# Designing a nanobody against an SRPBCC family protein

Target, an SRPBCC family protein from Pseudomonadota (possibly one domain of it): MTTVNVSETVAASADDVWRIISDFGGVEPNEMIAGCTVDGEGVGAVRTITLNGGGEIIESLESHDNSAQVFSYAIINDCPLPVKNYLSTVKVSDDGNGGATVDWSSTFEAAGAPEDTVVDLIKGVYKGGIARVRSKLGL

Starting nanobody: EVQLVESGGGLVQAGGSLGLSCSASGLDGPFLFSGWYRQAPGKQREFVARIDLSGSTKYADTVKGRFTISRDNAKNTVYLQMNSLKPEDTAVYYCSSDNLFNLDYWGQGTLVTVSS

A model of the two together, with the target as the first chain:
């Protein structure tokens, strides 16, 4: 079982960061992402991220707590990410200086590529996701 | 700083072959996807080929059977072998790499001209 942890600060309030990052359907299209749809609301909701050129990443919302500002999600299909049994947790907290700390972690089994390569890939994905939160906040 | 640099473009006669490469530097980890897009004069940029970290590939219908994408993860390099070239393949070819939810990275492009 492999664990990844990324922790970064964002120069915005925890509430503002939480509003952006906890939007389960808030995956915007880009050159690789054709779109995102969500079926259901709250825990048990399923998002389908459709890729340009084919393929999907299908994820279920496993837990969500607005007061603790933490949620978790799992990948539930065979997708292009080289992982199995993927469960991720995102937690936002006040950094004590008017900003926020985003802690993005996961557990999984590496599959289809060496473990070290998959760890580096997933870290890059989380750093990129936090960068998108900064962009949406005008940072 | 992430940089993608394409090379291998040039002038080739119809029916000929050409190999493109794309070298990545400044990367904080591997790309999940690497791919090639192309843009002919006056047209929108279009998908050509994509390869993921596991080696799985996708191709545009217009190039299937003629083009082959591959990657060398040790060299951080992605290749596009283009065979049976047609004048319609004339375009600037762009390398792209992506970790899905990040900002997309693009090279500056390499021109391929296929003469009849």
């Amino acid at each position: 079982m492999t664990t990844v942890n990324v922790s970064e600060t964002v120069a915005a309030s925890a509430d503002d960061v939480w509003r952006i990052i906890s939007d389960f359907g808030g995956v915007e299209p880009n050159e690789m992402i054709a779109g995102c749809t969500v079926d259901g609301e709250g825990v048990g909701a399923v998002r389908t991220i459709t890729l340009n050129g084919g393929g999907e990443i299908i994820e279920s919302l496993e837990s969500h707590d607005n007061s603790a500002q933490v949620f978790s999600y799992a990948i539930i299909n065979d997708c292009p990410l080289p992982v199995k049994n993927y469960l991720s947790t995102v937690k936002v907290s006040d950094d004590g200086n008017g900003g926020a700390t985003v802690d993005w972690s996961s557990t999984f089994e590496a599959a289809g590529a060496p473990e070290d390569t998959v760890v580096d890939l997933i870290k890059g994905v989380y750093k990129g996701g936090i960068a998108r939160v900064r962009s949406k906040l005008g940072l | 700083e992430v940089q993608l640099v394409e090379s291998g473009g040039g002038l080739v006669q119809a029916g000929g072959s050409l190999g493109l490469s794309c070298s990545a530097s400044g990367l904080d980890g591997p790309f999940l996807f690497s791919g090639w897009y192309r843009q002919a004069p006056g047209k929108q940029r279009e998908f050509v080929a994509r390869i993921d970290l596991s080696g799985s590939t996708k191709y545009a219908d217009t190039v299937k059977g003629r083009f082959t994408i591959s990657r060398d993860n040790a060299k951080n390099t992605v290749y596009l072998q283009m065979n049976s070239l047609k004048p319609e393949d004339t375009a600037v070819y762009y390398c792209s790499s992506d970790n899905l939810f990040n900002l997309d990275y693009w090279g500056q492009g390499t021109l391929v001209t296929v003469s009849s």

The target site spans loops (N30–I33, N52–G53, P80–P82, G112), strand residues (R47, I49, L51, I57, E59, Y73, W104) and helical residues from T117 to S135. Numbering runs sequentially along each chain, not by an antibody scheme.

All structures and outcomes here are computed, and none has been measured. Each round alters the current lead, the best design so far, and is compared with it.

## Round 1: R50Y

What happens when tyrosine replaces this CDR2 arginine?

Prediction: Predicted affinity falls, so R50 stays. Neither the starting nanobody nor the variant can be placed reliably on the target, leaving no contacts to explain why.

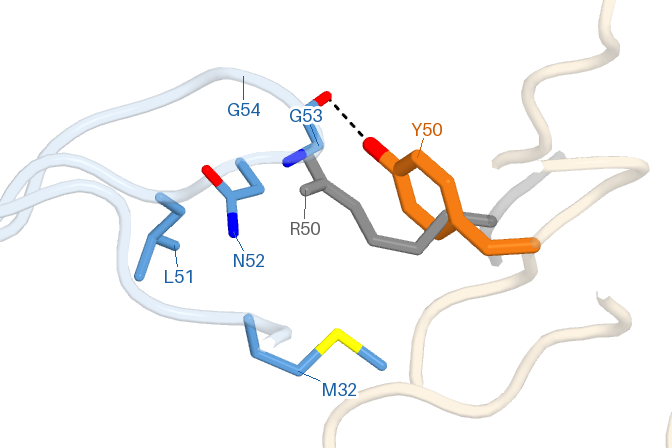
R50Y, with the old side chain gray, the new one orange, and target M32 and L51–G54 blue. In every panel, a dashed line is a polar contact in that particular model; the text follows the consensus of the predictions, so the two can differ.

## Round 2: D104A

How does trimming this CDR3 aspartate to alanine affect the design?

Prediction: The modelled interface improves, and A104 is kept. The nanobody now has a credible placement, with A104 against target E31. Removing a negative charge near that glutamate plausibly relieves repulsion.

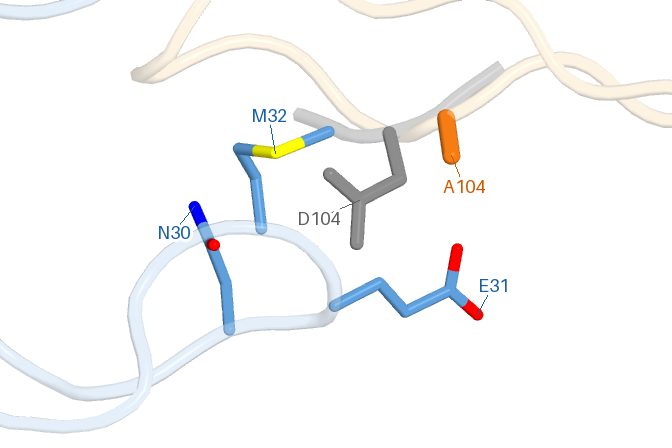
D104A beside target N30, E31 and M32.

## Round 3: L103Y

What does an aromatic ring do at this CDR3 position?

Prediction: Predicted affinity is essentially unchanged, and L103 remains. Neither side chain touches the target consistently, which may explain the indifference.

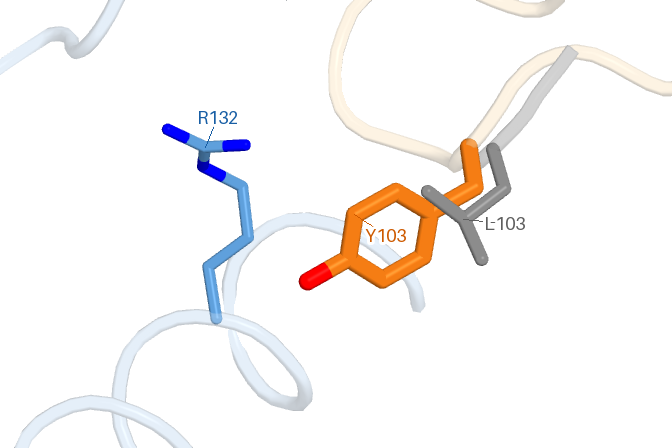
L103Y with target R132.

## Round 4: F33M

How does methionine compare with phenylalanine here in CDR1?

Prediction: The modelled interface deteriorates, so F33 stays. Its ring rests against target M32, L51 and P80, whereas the variant's placement is uncertain. Methionine may be too flexible for this hydrophobic patch.

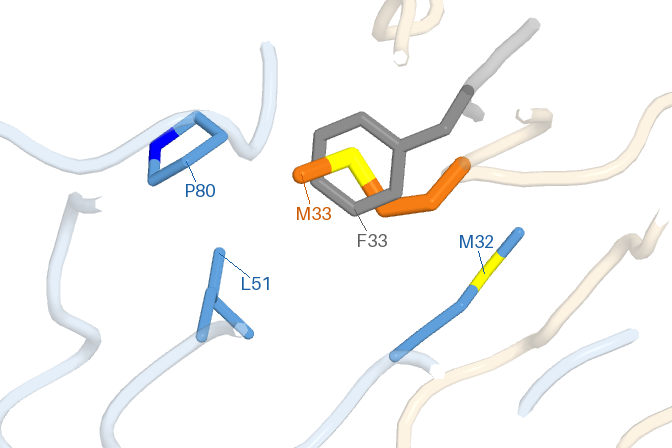
F33M with target M32, L51 and P80.

## Round 5: R50K

Does it matter which positive residue occupies binder position 50?

Prediction: Predicted affinity is far lower with lysine, which is discarded. R50 hydrogen-bonds to the backbone of target N52 and G54, while the variant finds no dependable position. Arginine's branched hydrogen-bonding group probably matters more than charge alone.

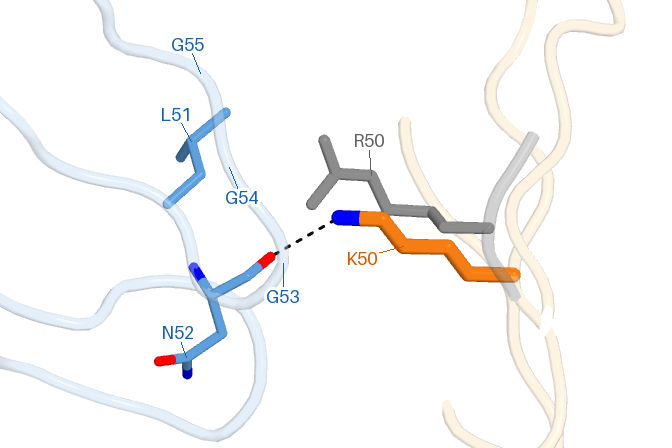
R50K beside target L51–G55.

## Round 6: D98L/N102S

What follows when CDR3 trades an acid for leucine and an amide for serine?

Prediction: Predicted affinity rises sharply, and both substitutions carry forward. L98 meets target M32 as aspartate did, but is presumably a better partner for that nonpolar side chain. S102, like asparagine, only grazes the target. Binder L32 gains contact with target M32 and P80, and R50 bonds to the target G53 backbone, although L100 loses a backbone hydrogen bond. Neither substitution can be credited alone.

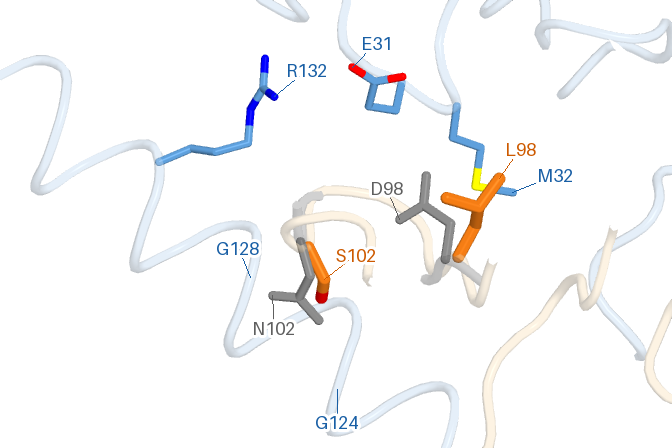
D98L/N102S with target E31, M32, G124, G128 and R132.

## Round 7: P30I/F33I/L103D

How do two CDR1 isoleucines and a CDR3 aspartate fare?

Prediction: The modelled interface deteriorates badly, and the current lead stands. P30 had lain against target T117, D120 and L121, and F33 against its hydrophobic patch, while L103 had no consistent partner. The variant cannot be positioned reliably, and this round cannot separate the causes.

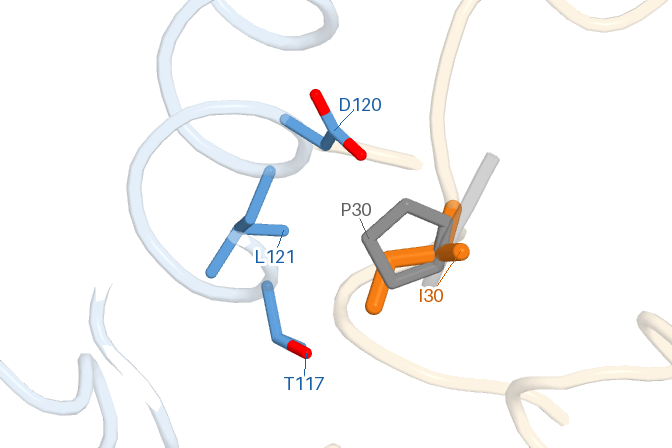
P30I with target T117, D120 and L121.

## Round 8: N99L

What if this CDR3 asparagine becomes hydrophobic?

Prediction: Predicted affinity falls steeply, so the substitution is dropped. Leucine touches target G124 and V125 but cannot reproduce asparagine's hydrogen bond to the target L121 backbone. The contacts that binder L32 and R50 gained in round 6 also vanish. These losses apparently outweigh new contacts with target E31 and R47.

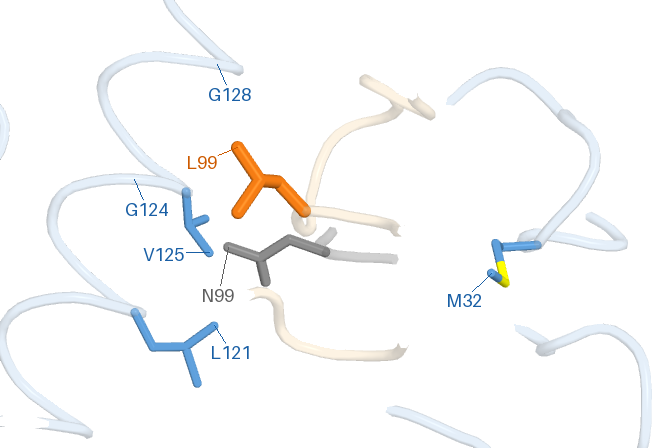
N99L with target L121, G124 and V125.

## Round 9: P30I

What does replacing the CDR1 proline do by itself?

Prediction: Predicted affinity is much lower, and P30 stays. Without proline against the target helix, the nanobody's placement becomes uncertain. The ring may both fit that surface and stiffen CDR1, and its loss could suffice to explain round 7.

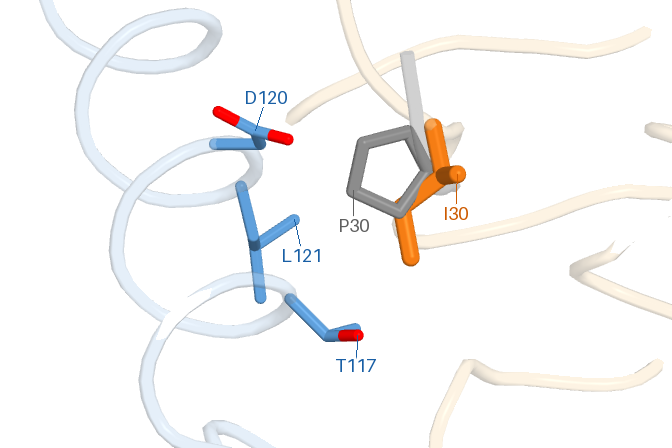
P30I alone, with target T117, D120 and L121.

## Round 10: N99L/F101Y/L103D

How does N99L fare alongside a tyrosine and an aspartate in CDR3?

Prediction: The modelled interface improves, and all three join the current lead. F101 lay against target I33, V125, G128, G129 and R132. Y101 instead hydrogen-bonds to target R47, E59 and Y73 while nestling against Y73, W104 and V125. D103 forms a salt bridge with target R132, L99 touches G124, and framework Y37 engages target E31. Since N99L alone lowered predicted affinity, the new polar partnerships probably drive the gain, in unknown shares.

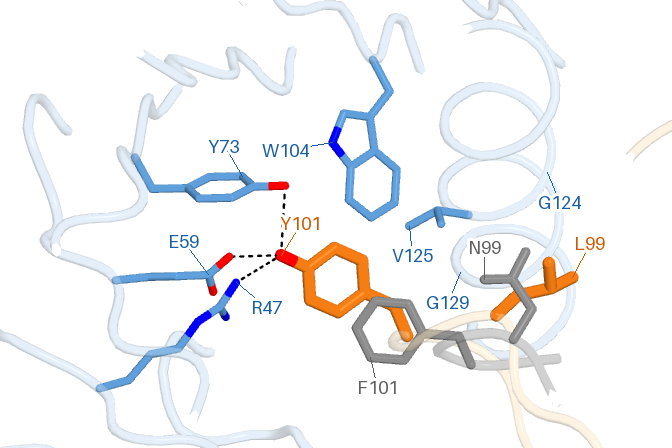
N99L/F101Y with target R47, E59, Y73, W104, G124 and V125.

## Round 11: F31L/L32K/D52Y

What comes of leucine and lysine in CDR1 with tyrosine in CDR2?

Prediction: Predicted affinity falls a long way, and none is kept. Binder F31 and D52 only skimmed the target, but L32 leaned on target L81 and L121. A charge among those leucines is a plausible culprit, though the variant has no trustworthy placement to confirm it.

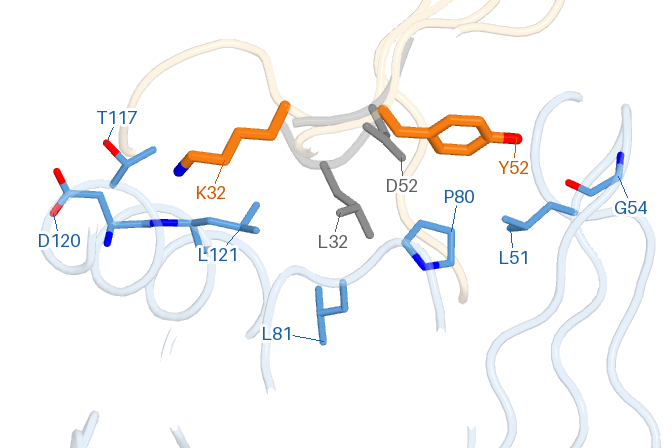
L32K/D52Y, overlaid on the earlier design's pose, with target P80, L81 and L121.

## Round 12: F33I

What does isoleucine at binder position 33 do on its own?

Prediction: Predicted affinity is higher, and I33 is adopted. It retains contact with target M32 and L51 and gives up P80, which binder L32 picks up. Given methionine's result on an earlier lead, a compact, branched shape may matter beyond hydrophobicity.

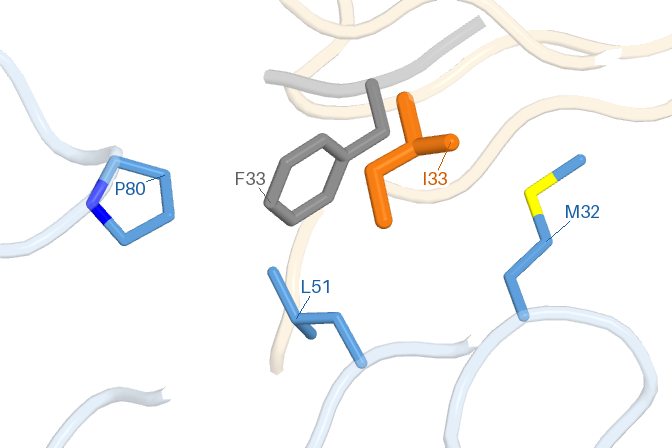
F33I with target M32, L51 and P80.

## Round 13: L53V/S54H/K58E

How does the design respond to these three CDR2 substitutions?

Prediction: The modelled interface improves, and the set carries forward. Where serine had no regular partner, H54 sits against target P80 and P82 and hydrogen-bonds to the P80 backbone. V53 and E58 touch the target more lightly than their predecessors, and R50 loses its bond to target N52. Histidine is thus the likeliest contributor, though it is not tested alone.

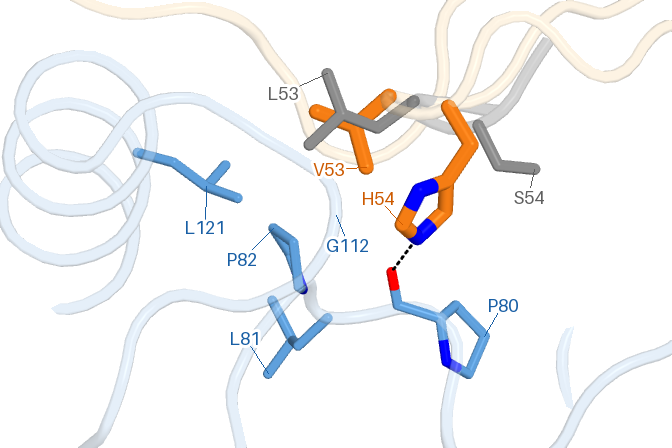
L53V/S54H with target P80–P82, G112 and L121.

## Round 14: F31M/L98V/Y101H

What results from methionine in CDR1 and two smaller CDR3 side chains?

Prediction: Predicted affinity is far lower, so the current lead holds. H101 still meets target W104 and V125 but lacks tyrosine's hydrogen bonds, and V98 no longer reaches target I33. Binder position 31 remains marginal. Shorter reach in CDR3 seems the likely cause.

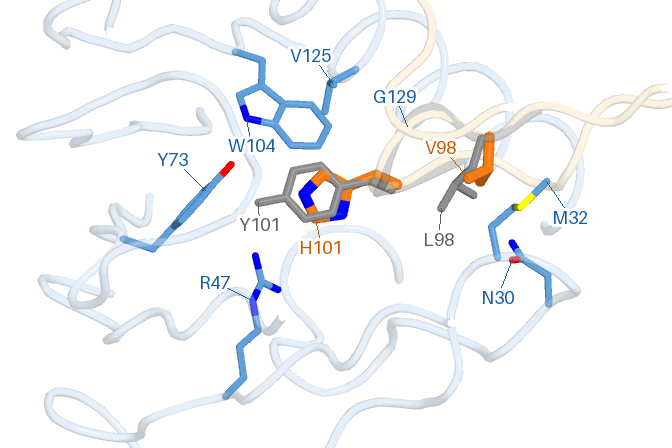
L98V/Y101H with target M32, R47, Y73, W104 and V125.

## Round 15: I33R/L98Q/L99N

What if three aliphatic binder residues turn polar?

Prediction: The modelled interface deteriorates greatly, and all three are rejected. R33 and Q98 gain hydrogen bonds to the target backbone but lose target L51 and I33, respectively. N99 shifts from target G124 to V125, and binder Y37 leaves target E31. The new bonds probably fail to repay the cost of burying polar groups.

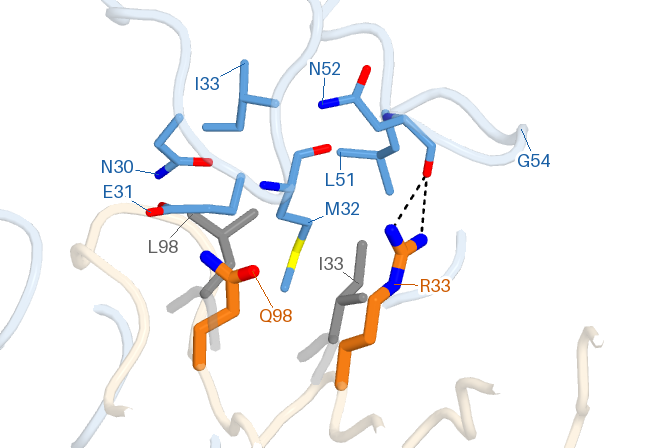
I33R/L98Q with target E31, M32, I33, L51 and N52.

## Round 16: L32D/L98I/L99Q

How do an acid, an isomer and an amide compare with three binder leucines?

Prediction: Predicted affinity falls heavily, and the leucines stay. D32 leaves target P80 and L81 for M32, I98 trades target I33 for N30, and Q99 adds V125. Binder I33, Y37 and Y101 each lose an interaction too. Charge beside a nonpolar loop may contribute, but the disruption is widespread.

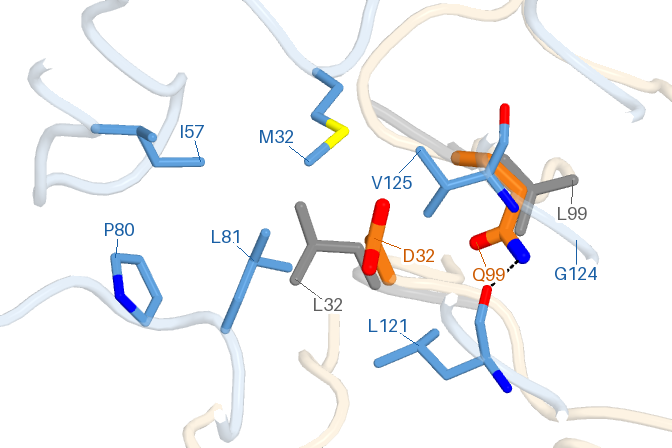
L32D/L99Q with target M32, P80, L81, G124 and V125.

## Round 17: Y105E

What happens when this CDR3 tyrosine becomes glutamate?

Prediction: Predicted affinity is much lower, so Y105 stays. Tyrosine only brushes target G128 and glutamate has no consistent partner, so direct contacts explain little. The nanobody shifts, however, separating its I33 from target L51 and its Y37 from target E31. Tyrosine may support the shape of CDR3.

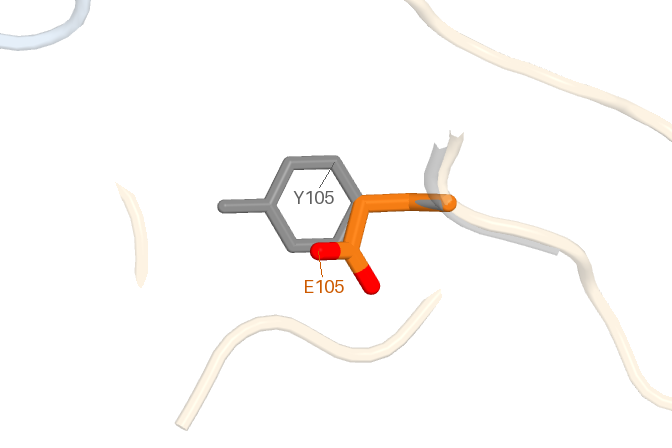
Y105E, with the old binder overlaid on the new pose and no target residue near enough to draw.

## What this target wants from a binder

The best design carries F33I/L53V/S54H/K58E/D98L/N99L/F101Y/N102S/L103D/D104A. Its interface is modelled with confidence, and its predicted affinity is far higher than at the start.

Final nanobody: EVQLVESGGGLVQAGGSLGLSCSASGLDGPFLISGWYRQAPGKQREFVARIDVHGSTEYADTVKGRFTISRDNAKNTVYLQMNSLKPEDTAVYYCSSLLLYSDAYWGQGTLVTVSS

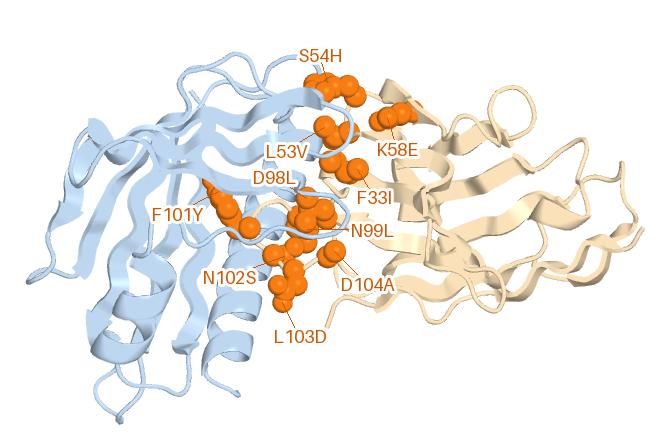
The final complex, with the target pale blue, the binder pale orange and substituted side chains as orange spheres.

The predictions favor hydrophobic coverage: binder P30 and L99 on the target helix, L32 on target P80 and L81, I33 and L98 around target M32, and L100 on target I49, I57 and V125. L99 is supported only in company with Y101 and D103.

They favor polar groups where partners await: Y101 reaching target R47, E59 and Y73, D103 pairing with target R132, and H54 and Y37 bonding to target loop backbones. Arginine is preferred at binder position 50, alanine over aspartate at 104, and tyrosine over glutamate at 105.

They argue against replacing P30 with isoleucine and, judging from combined substitutions, against shortening binder residues 98 and 101 or putting charged or polar side chains at 32, 33 and 98.